Target: DUF86 domain-containing protein from bacteria

Target sequence: MPHREWRIRIEDILNAIERTKRHINGLSEDQFSKDEKTIDAVIHTFAIIGEAASCVPREIQKKHPTIPWLEMTDMRNFIIHEYFGVSTRVLWKTIHDDLPMAVPLLKELLK

Starting binder, a 79-residue minibinder: RVRYIDVAFEAEDDDGRPFRAEVRIAVDAETNEILDSPLSLYRALAREYRRHGLRIPSPAIRRRDRRGARAAARRELAR

The predicted pose of the binder on its target:
Amino acid sequence: MPHREWRIRIEDILNAIERTKRHINGLSEDQFSKDEKTIDAVIHTFAIIGEAASCVPREIQKKHPTIPWLEMTDMRNFIIHEYFGVSTRVLWKTIHDDLPMAVPLLKELLK
Amino acid sequence: RVRYIDVAFEAEDDDGRPFRAEVRIAVDAETNEILDSPLSLYRALAREYRRHGLRIPSPAIRRRDRRGARAAARRELAR
């Protein structure tokens, strides 16, 4: 059934958000910006979030328009500048200001 | 190190009709890098849709409106 397949994608998003929070736990923004290994881990979790969101069927996305599907898909490409850049400022802000809003919406979808 | 600019631009509702949106954009005070991710812009635009009595439009329209917000911010930052 379509519900079973896309539910795995929702769980992937939620798990990746939780992993992101664990990766940065206890760091200041300054510490994060200098922690290349943690930055790479967070970029990886953002890629998971974006890919999982893109795999949710359009009919499900249409039924839940308040969930930022396309915005999550677009997120990784936004933080990686062409030619060797990672916007750690945008990354930090997104983790703290924006990602938490998606969690309750996604959890409601799994009920 | 973060400063904010307020920008106005022509956004679209779910029917493709234009309306004036006003959003606050976070900017790096030293580099003028726009710090708002697609999720940041979604949150700002969701408030604007609600303020205008509009429902949240389709993802494609939201992407267009996010691009409009960013373009308006770039114009404001240019001299």
């Amino acid at each position: 059934m379509p519900h079973r397949e896309w539910r795995i994608r929702i769980e992937d998003i939620l798990n990746a958000i939780e992993r992101t929070k664990r990766h940065i736990n206890g760091l200041s923004e300054d510490q994060f910006s200098k922690d290349e290994k943690t930055i790479d881990a967070v970029i990886h979790t953002f890629a998971i979030i974006g890919e999982a969101a893109s795999c949710v069927p359009r009919e499900i996305q249409k039924k839940h328009p308040t969930i930022p599907w396309l915005e999550m898909t677009d997120m990784r490409n936004f933080i990686i500048h062409e030619y060797f850049g990672v916007s750690t400022r945008v990354l930090w802000k997104t983790i703290h200001d924006d990602l938490p809003m998606a969690v309750p919406l996604l959890k409601e979808l799994l009920k | 190190r973060v400063r904010y600019i307020d920008v106005a631009f022509e956004a679209e509702d779910d029917d493709g009709r234009p309306f004036r949106a006003e959003v606050r954009i976070a900017v790096d005070a030293e580099t003028n890098e726009i710090l708002d991710s697609p999720l940041s812009l979604y949150r700002a635009l969701a408030r604007e849709y609600r303020r205008h009595g509009l429902r949240i439009p389709s993802p494609a329209i939201r992407r267009r409106d996010r691009r409009g917000a960013r373009a308006a911010a770039r114009r404001e930052l240019a001299r």

All structures and binding effects described here came from computation, and none was measured.

## Candidate 1: Y42F

Y42F was predicted to boost binding. In the binder's first helix, Tyr42 had hydrogen-bonded to the backbone of target Thr66 and packed against target Pro68, Glu71 and Met101. Phe42 gave up the hydrogen bond and Met101 but rested on Thr66, Pro68 and Glu71. Binder Ile56 also reached Thr66, while binder Leu39 lost target Leu99. Ring packing apparently mattered more here than the hydroxyl. This candidate became the parent.

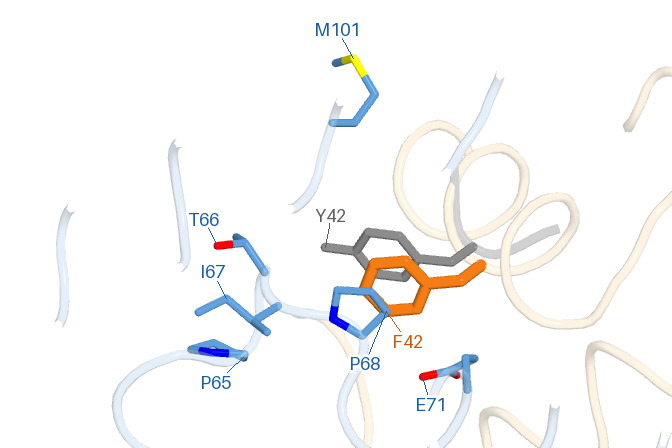
Y42F beside target Thr66, Pro68, Glu71 and Met101, with the old side chain gray, the new one orange and target residues blue. Only one of the repeated predictions is pictured each time, with dashes for its possible hydrogen bonds; the text counts only contacts that most of the models share.

## Candidate 2: D36P+R70S

With D36P+R70S, predicted affinity fell sharply. Binder Asp36, in a loop, had formed a salt bridge with target Lys93, whereas proline only grazed target Phe78. In the second helix, binder Arg70 had lain against Phe78, and the shorter serine made no lasting contact. Either loss could have been responsible, and the parent was kept.

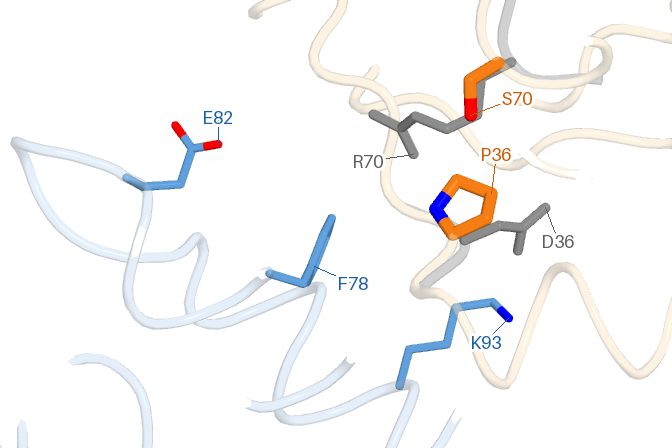
D36P and R70S with target Phe78, Glu82 and Lys93.

## Candidate 3: V2I+A26S

V2I+A26S left predicted binding about the same. On the binder's first strand, Val2 had brushed target Arg89, and isoleucine brushed both Arg89 and Lys93. On the second strand, serine touched target Lys93 more lightly than Ala26 had. These looked like peripheral contacts, and neither edit was retained.

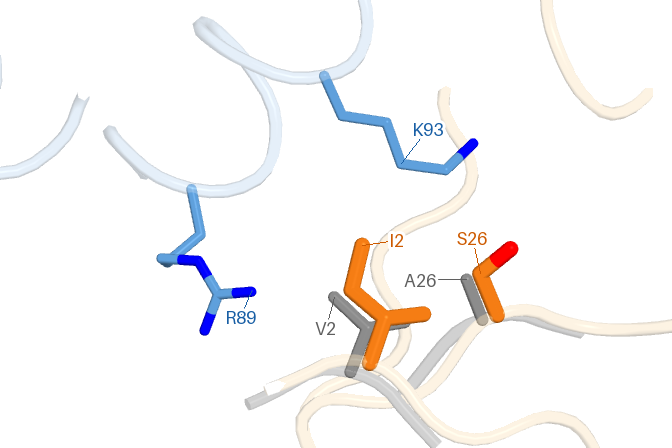
A26S and V2I near target Arg89 and Lys93.

## Candidate 4: E33S+P38R

The predicted effect of E33S+P38R was strongly negative, and the binder could no longer be placed reliably. In the parent, loop residue Glu33 hydrogen-bonded to target Ser87, and Pro38 in the first helix nestled against target Glu71, Asp74, Met75 and Phe78. A long arginine may not fit that snug site, though the serine could also have contributed. The pair was discarded.

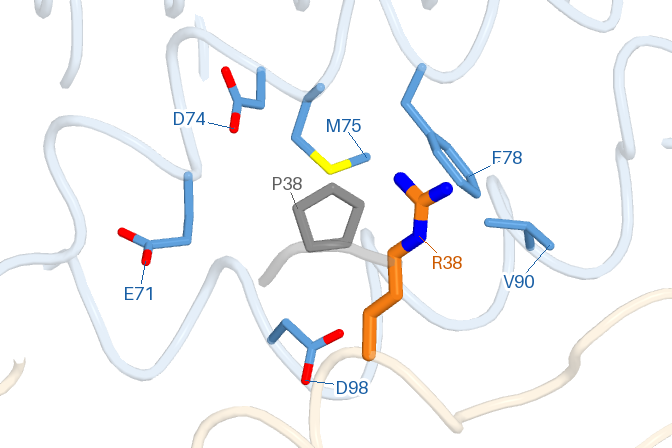
P38R laid onto the parent's pose, among target Glu71, Asp74, Met75 and Phe78.

## Candidate 5: P59L+R62L

P59L+R62L made a much poorer predicted binder, with no dependable docked position. In the parent's second helix, Pro59 packed against target Leu70 and Arg62 paired with target Glu71. Leucine cannot replace a salt bridge, and removing proline may have altered the local backbone. The two effects could not be separated, and the parent stayed.

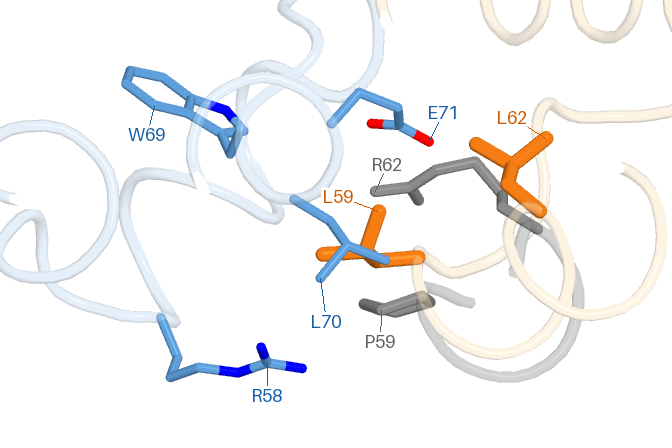
P59L and R62L laid onto the parent's pose, near target Leu70 and Glu71.

## Candidate 6: A26S

A26S alone had essentially no predicted effect. Serine on the binder's second strand leaned on target Lys93 as alanine had, suggesting that either small side chain suited the spot. Added contacts from binder Ser37 to target Phe78 and binder Leu39 to target Leu99 brought no evident benefit. The edit was not kept.

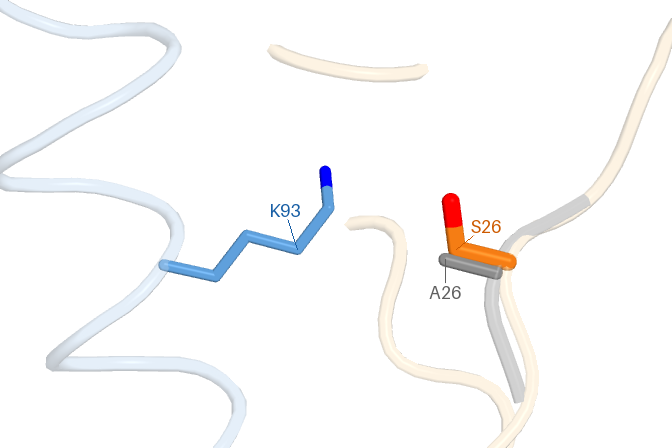
A26S next to target Lys93.

## Candidate 7: R1Y+L39K

Predicted affinity dropped steeply with R1Y+L39K, and the binder docked differently. Leu39 in its first helix had packed against target Pro68, Glu71, Met75 and Asp98, but Lys39 lay against target Gly85. At the binder's N-terminus, Arg1 had skimmed target Arg89, while Tyr1 made a backbone hydrogen bond to target Asp97. Putting a charge into a partly hydrophobic site was the likelier cause, although it was not tested alone. Both edits were dropped.

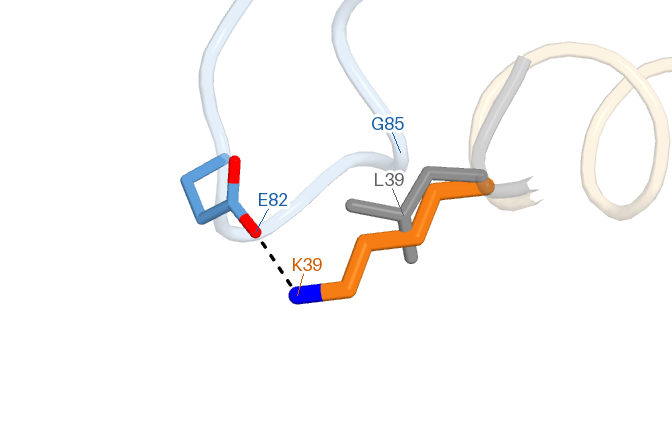
L39K with the old binder laid onto the new pose, near target Glu82 and Gly85.

## Candidate 8: F42D+R66A

F42D+R66A was predicted to diminish binding severely, leaving no trustworthy arrangement of the complex. Aspartate removed the binder ring that covered target Thr66, Pro68 and Glu71. Alanine in the second helix removed the charge that had bridged target Glu71 and Asp74. Both edits made the binder more negative opposite an acidic surface, so either could have hurt. The parent remained.

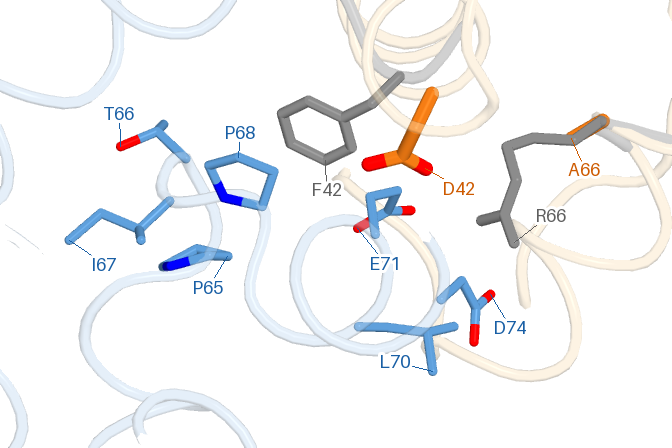
F42D and R66A laid onto the parent's pose, facing target Thr66, Pro68, Glu71 and Asp74.

## Candidate 9: L35D+R66V

For L35D+R66V, the predicted effect was heavily negative, and the binder's placement became uncertain. In the parent, loop residue Leu35 had packed along target Arg89, a nonpolar contact that aspartate is poorly suited to make. Valine could not reproduce binder Arg66's salt bridges to target Glu71 and Asp74, and it also favors helices less. Neither edit could be singled out, and neither was adopted.

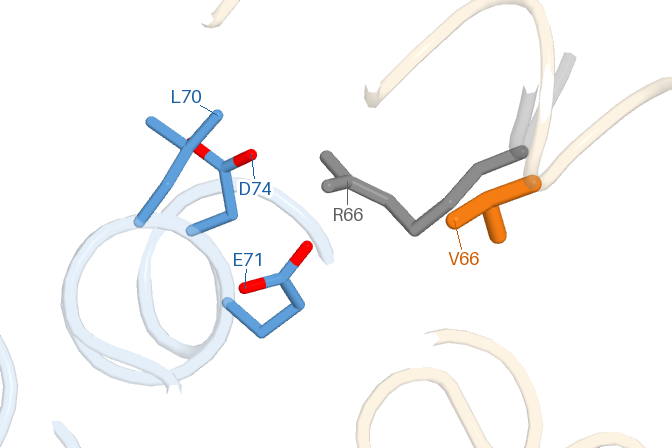
R66V with target Leu70, Glu71 and Asp74.

## Candidate 10: E10D+G68L

E10D+G68L gave a better predicted binder. Neither position 10, on the binder's first strand, nor position 68, in its second helix, touched the target consistently before or after. Binder Arg66 even lost its packing and salt bridge with target Glu71, so the contacts did not explain the gain. Replacing a flexible glycine with leucine may have steadied the helix. This candidate became the parent.

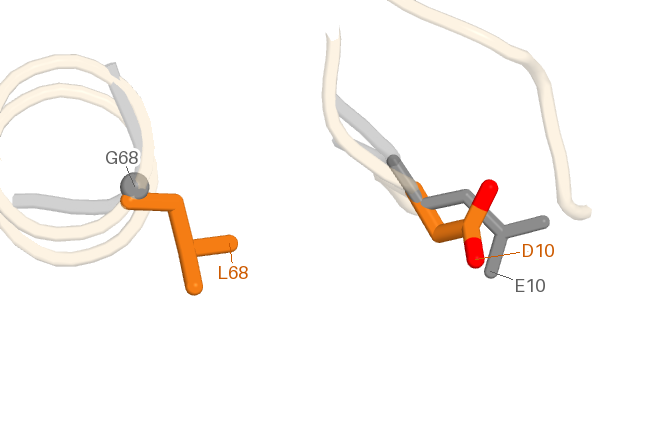
E10D and G68L, with no target residue close enough to be drawn.

## Candidate 11: I56H+R70W

Predicted affinity held roughly level with I56H+R70W. Binder loop residue Ile56 had packed against target Pro65 and Thr66, and histidine kept only Pro65. Tryptophan at binder position 70 merely brushed target Phe78, where arginine had packed, and binder Leu39 lost target Asp98. The new rings evidently added little, and the parent was unchanged.

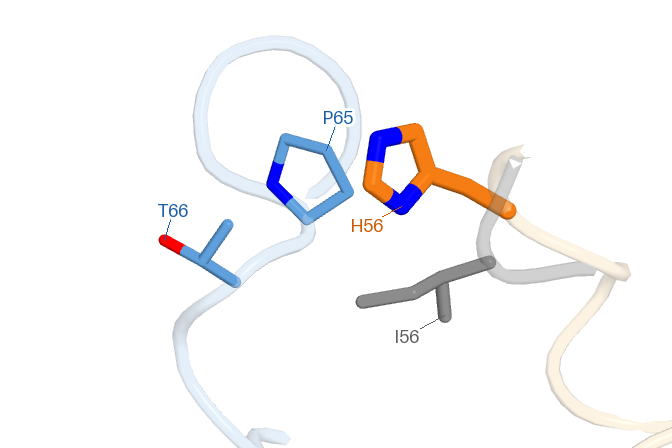
I56H beside target Pro65 and Thr66.

## Candidate 12: R1E+L39F

R1E+L39F was predicted to diminish binding. Binder residue 1 only skimmed target Arg89 in either form. Like Leu39, binder Phe39 contacted target Pro68, Met75, Asp98 and Leu99, but it exchanged Glu71 for Met72 and Thr94. Neighboring binder Pro38 lost target Asp74. The larger ring may have crowded the site, though the terminal charge reversal could not be excluded. The pair was set aside.

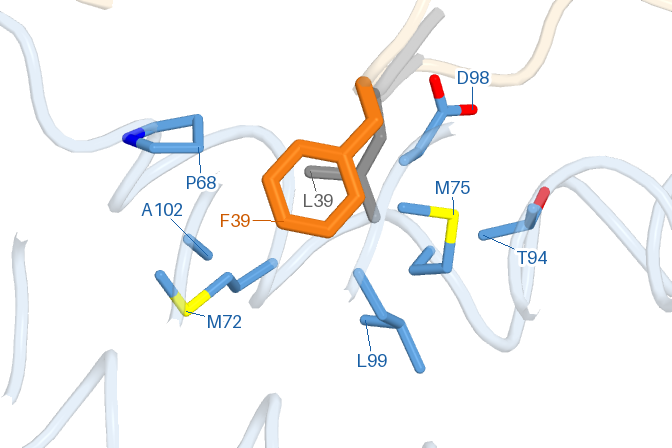
L39F among target Pro68, Met72, Met75, Thr94, Asp98 and Leu99.

## Candidate 13: D36K+R63H

With D36K+R63H, predicted affinity fell a long way. Lysine at binder position 36 replaced the salt bridge to target Lys93 with a glancing touch on target Phe78. In the second helix, binder Arg63 had packed on target Leu70 and paired with Asp74, and histidine scarcely reached either. Binder Arg66 regained target Glu71, but binder Leu39, Ser40 and Phe42 each lost a contact. Breaking both charge pairs plausibly loosened the interface, and the parent was retained.

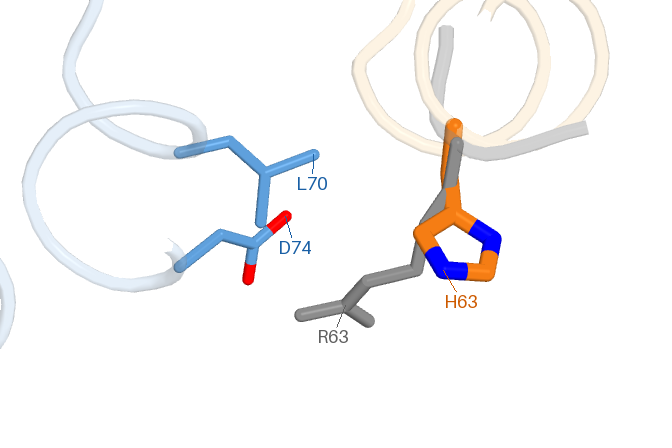
R63H near target Leu70 and Asp74.

## Candidate 14: L35M+S40G

The predicted effect of L35M+S40G was about neutral. Methionine extended the binder loop's packing from target Arg89 to Val90 and Lys93. Glycine in the first helix gave up Ser40's hydrogen bonds to target Lys93 and Asp98, while binder Ser37 switched its hydrogen bond from target Thr94 to Asp98. Gains and losses may have cancelled, and the edits were not carried forward.

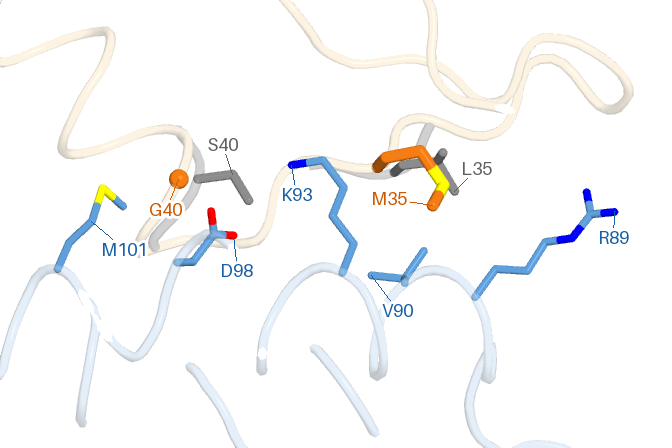
L35M and S40G with target Arg89, Val90, Lys93 and Asp98.

## Candidate 15: I56V+R63D

I56V+R63D was a poorer predicted binder. The shorter valine in the binder's loop kept target Thr66 but lost Pro65. Aspartate at binder position 63 gave up the packing on target Leu70 and put a negative charge beside target Asp74, where there had been a salt bridge. Repulsion was a likely contributor, though it was not isolated. The parent stayed.

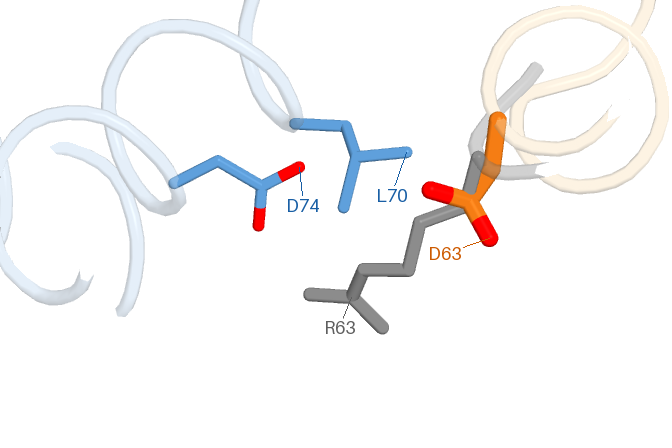
R63D facing target Leu70 and Asp74.

## Candidate 16: V2I

V2I alone made little difference to predicted binding. Like valine, isoleucine on the binder's first strand only grazed target Arg89, so the extra carbon seemed to find nothing to fill. Binder Ser40 lost its hydrogen bond to target Lys93 at no apparent cost. The edit was not retained.

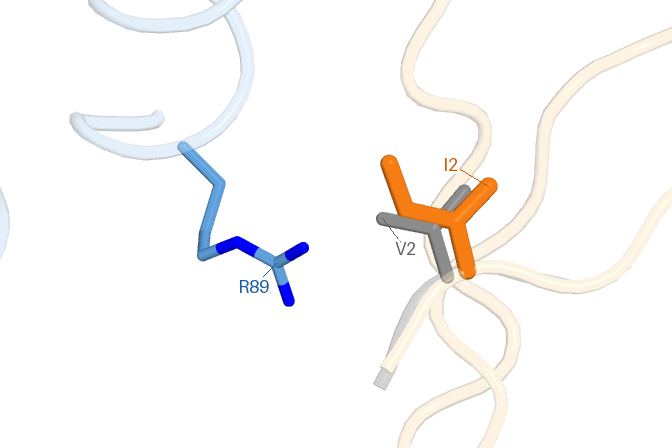
V2I near target Arg89.

## Candidate 17: E48A+D65N

Predicted affinity rose with E48A+D65N. Binder positions 48 and 65, in the first and second helices, had no persistent target contact in either form, so direct contacts offered no explanation. Removing two negative charges may have eased the approach to the target's acidic residues, or helped the binder's own fold. This candidate became the parent.

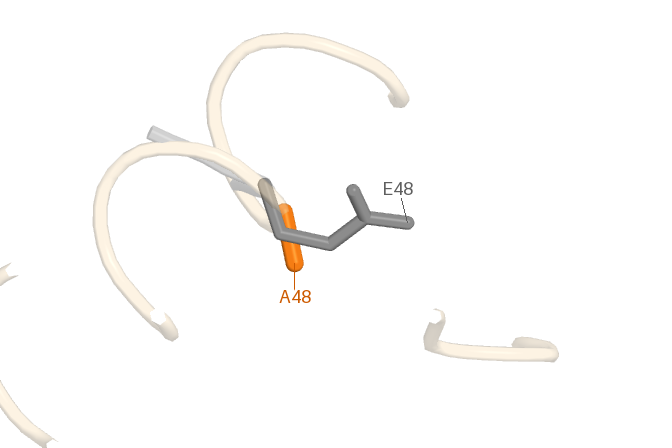
E48A, with no target residue close enough to be drawn.

## Candidate 18: A26V

A26V produced about as good a predicted binder as the parent. Valine on the binder's second strand packed against target Lys93, just as alanine and serine had. The position appeared to accept a little more bulk without rewarding it, and alanine was kept.

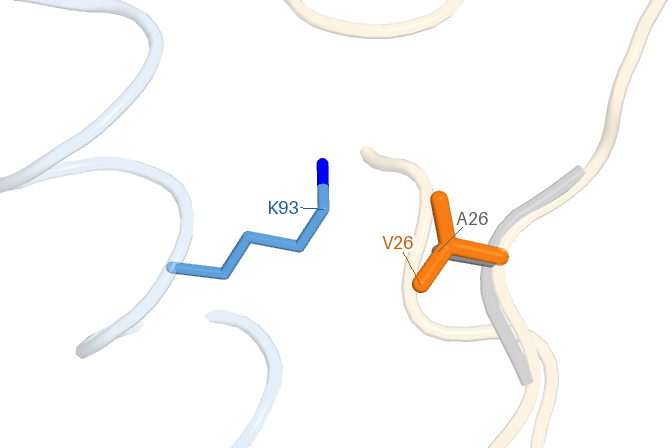
A26V against target Lys93.

## Candidate 19: F42D

F42D alone was predicted to diminish binding drastically, and no reliable docked position remained. Binder Phe42 had covered target Thr66, Pro68 and Glu71. Aspartate offered little nonpolar surface for the proline and would probably repel the glutamate. Since both tyrosine and phenylalanine had supported docking, the site seemed to favor a ring. The parent was kept.

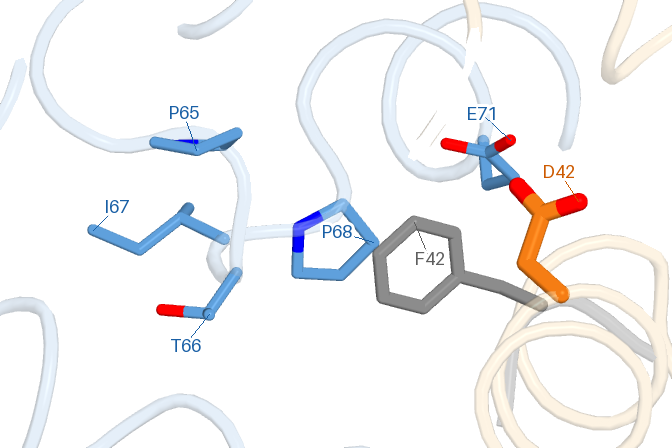
F42D laid onto the parent's pose, near target Thr66, Pro68 and Glu71.

## The best design and what the target favors

Candidate 17 was the best overall, carrying E10D+Y42F+E48A+D65N+G68L. It was a far better predicted binder than the starting design, with a confidently modelled interface.

Final sequence: RVRYIDVAFDAEDDDGRPFRAEVRIAVDAETNEILDSPLSLFRALARAYRRHGLRIPSPAIRRRNRRLARAAARRELAR

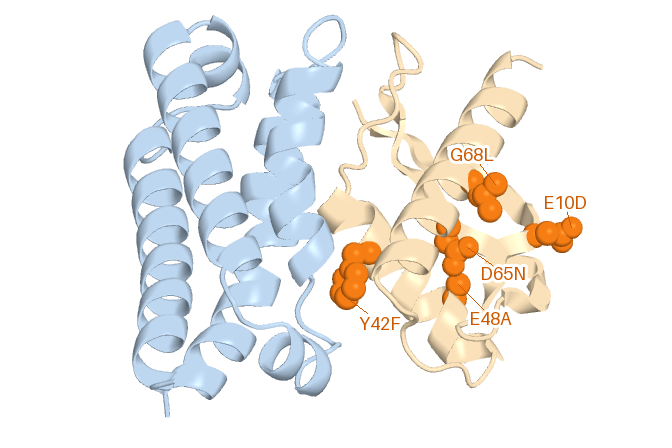
The final complex, with the target pale blue, the binder pale orange and side chains that differ from the start as orange spheres.

The predictions favored a nonpolar center on the binder's first helix: compact Pro38 against target Met75 and Phe78, Leu39 against target Pro68, Met72 and Met75, and Phe42 over target Thr66 and Pro68. The evidence was clearest at position 42, where single edits put phenylalanine ahead of tyrosine and far ahead of aspartate.

Around that center, the predictions favored complementary charges. Binder Arg62 paired with target Glu71, Arg63 and Arg66 with target Asp74, and Arg43 with target Asp98. Binder Asp28 and Asp36 met target Arg89 and Lys93, respectively. Support for these pairs came only from combined edits or, for Asp28 and Arg43, from the modelled contacts alone.

Binder positions 2 and 26 tolerated conservative edits without predicted gain. Away from the interface, the favored pairs of edits included replacing a helical glycine and removing acidic side chains. The predictions argued for avoiding aspartate at position 42 and, less certainly, long charged side chains at 38 or 39, extra bulk at 39, and loss of Asp36 or the arginines facing target Glu71 and Asp74.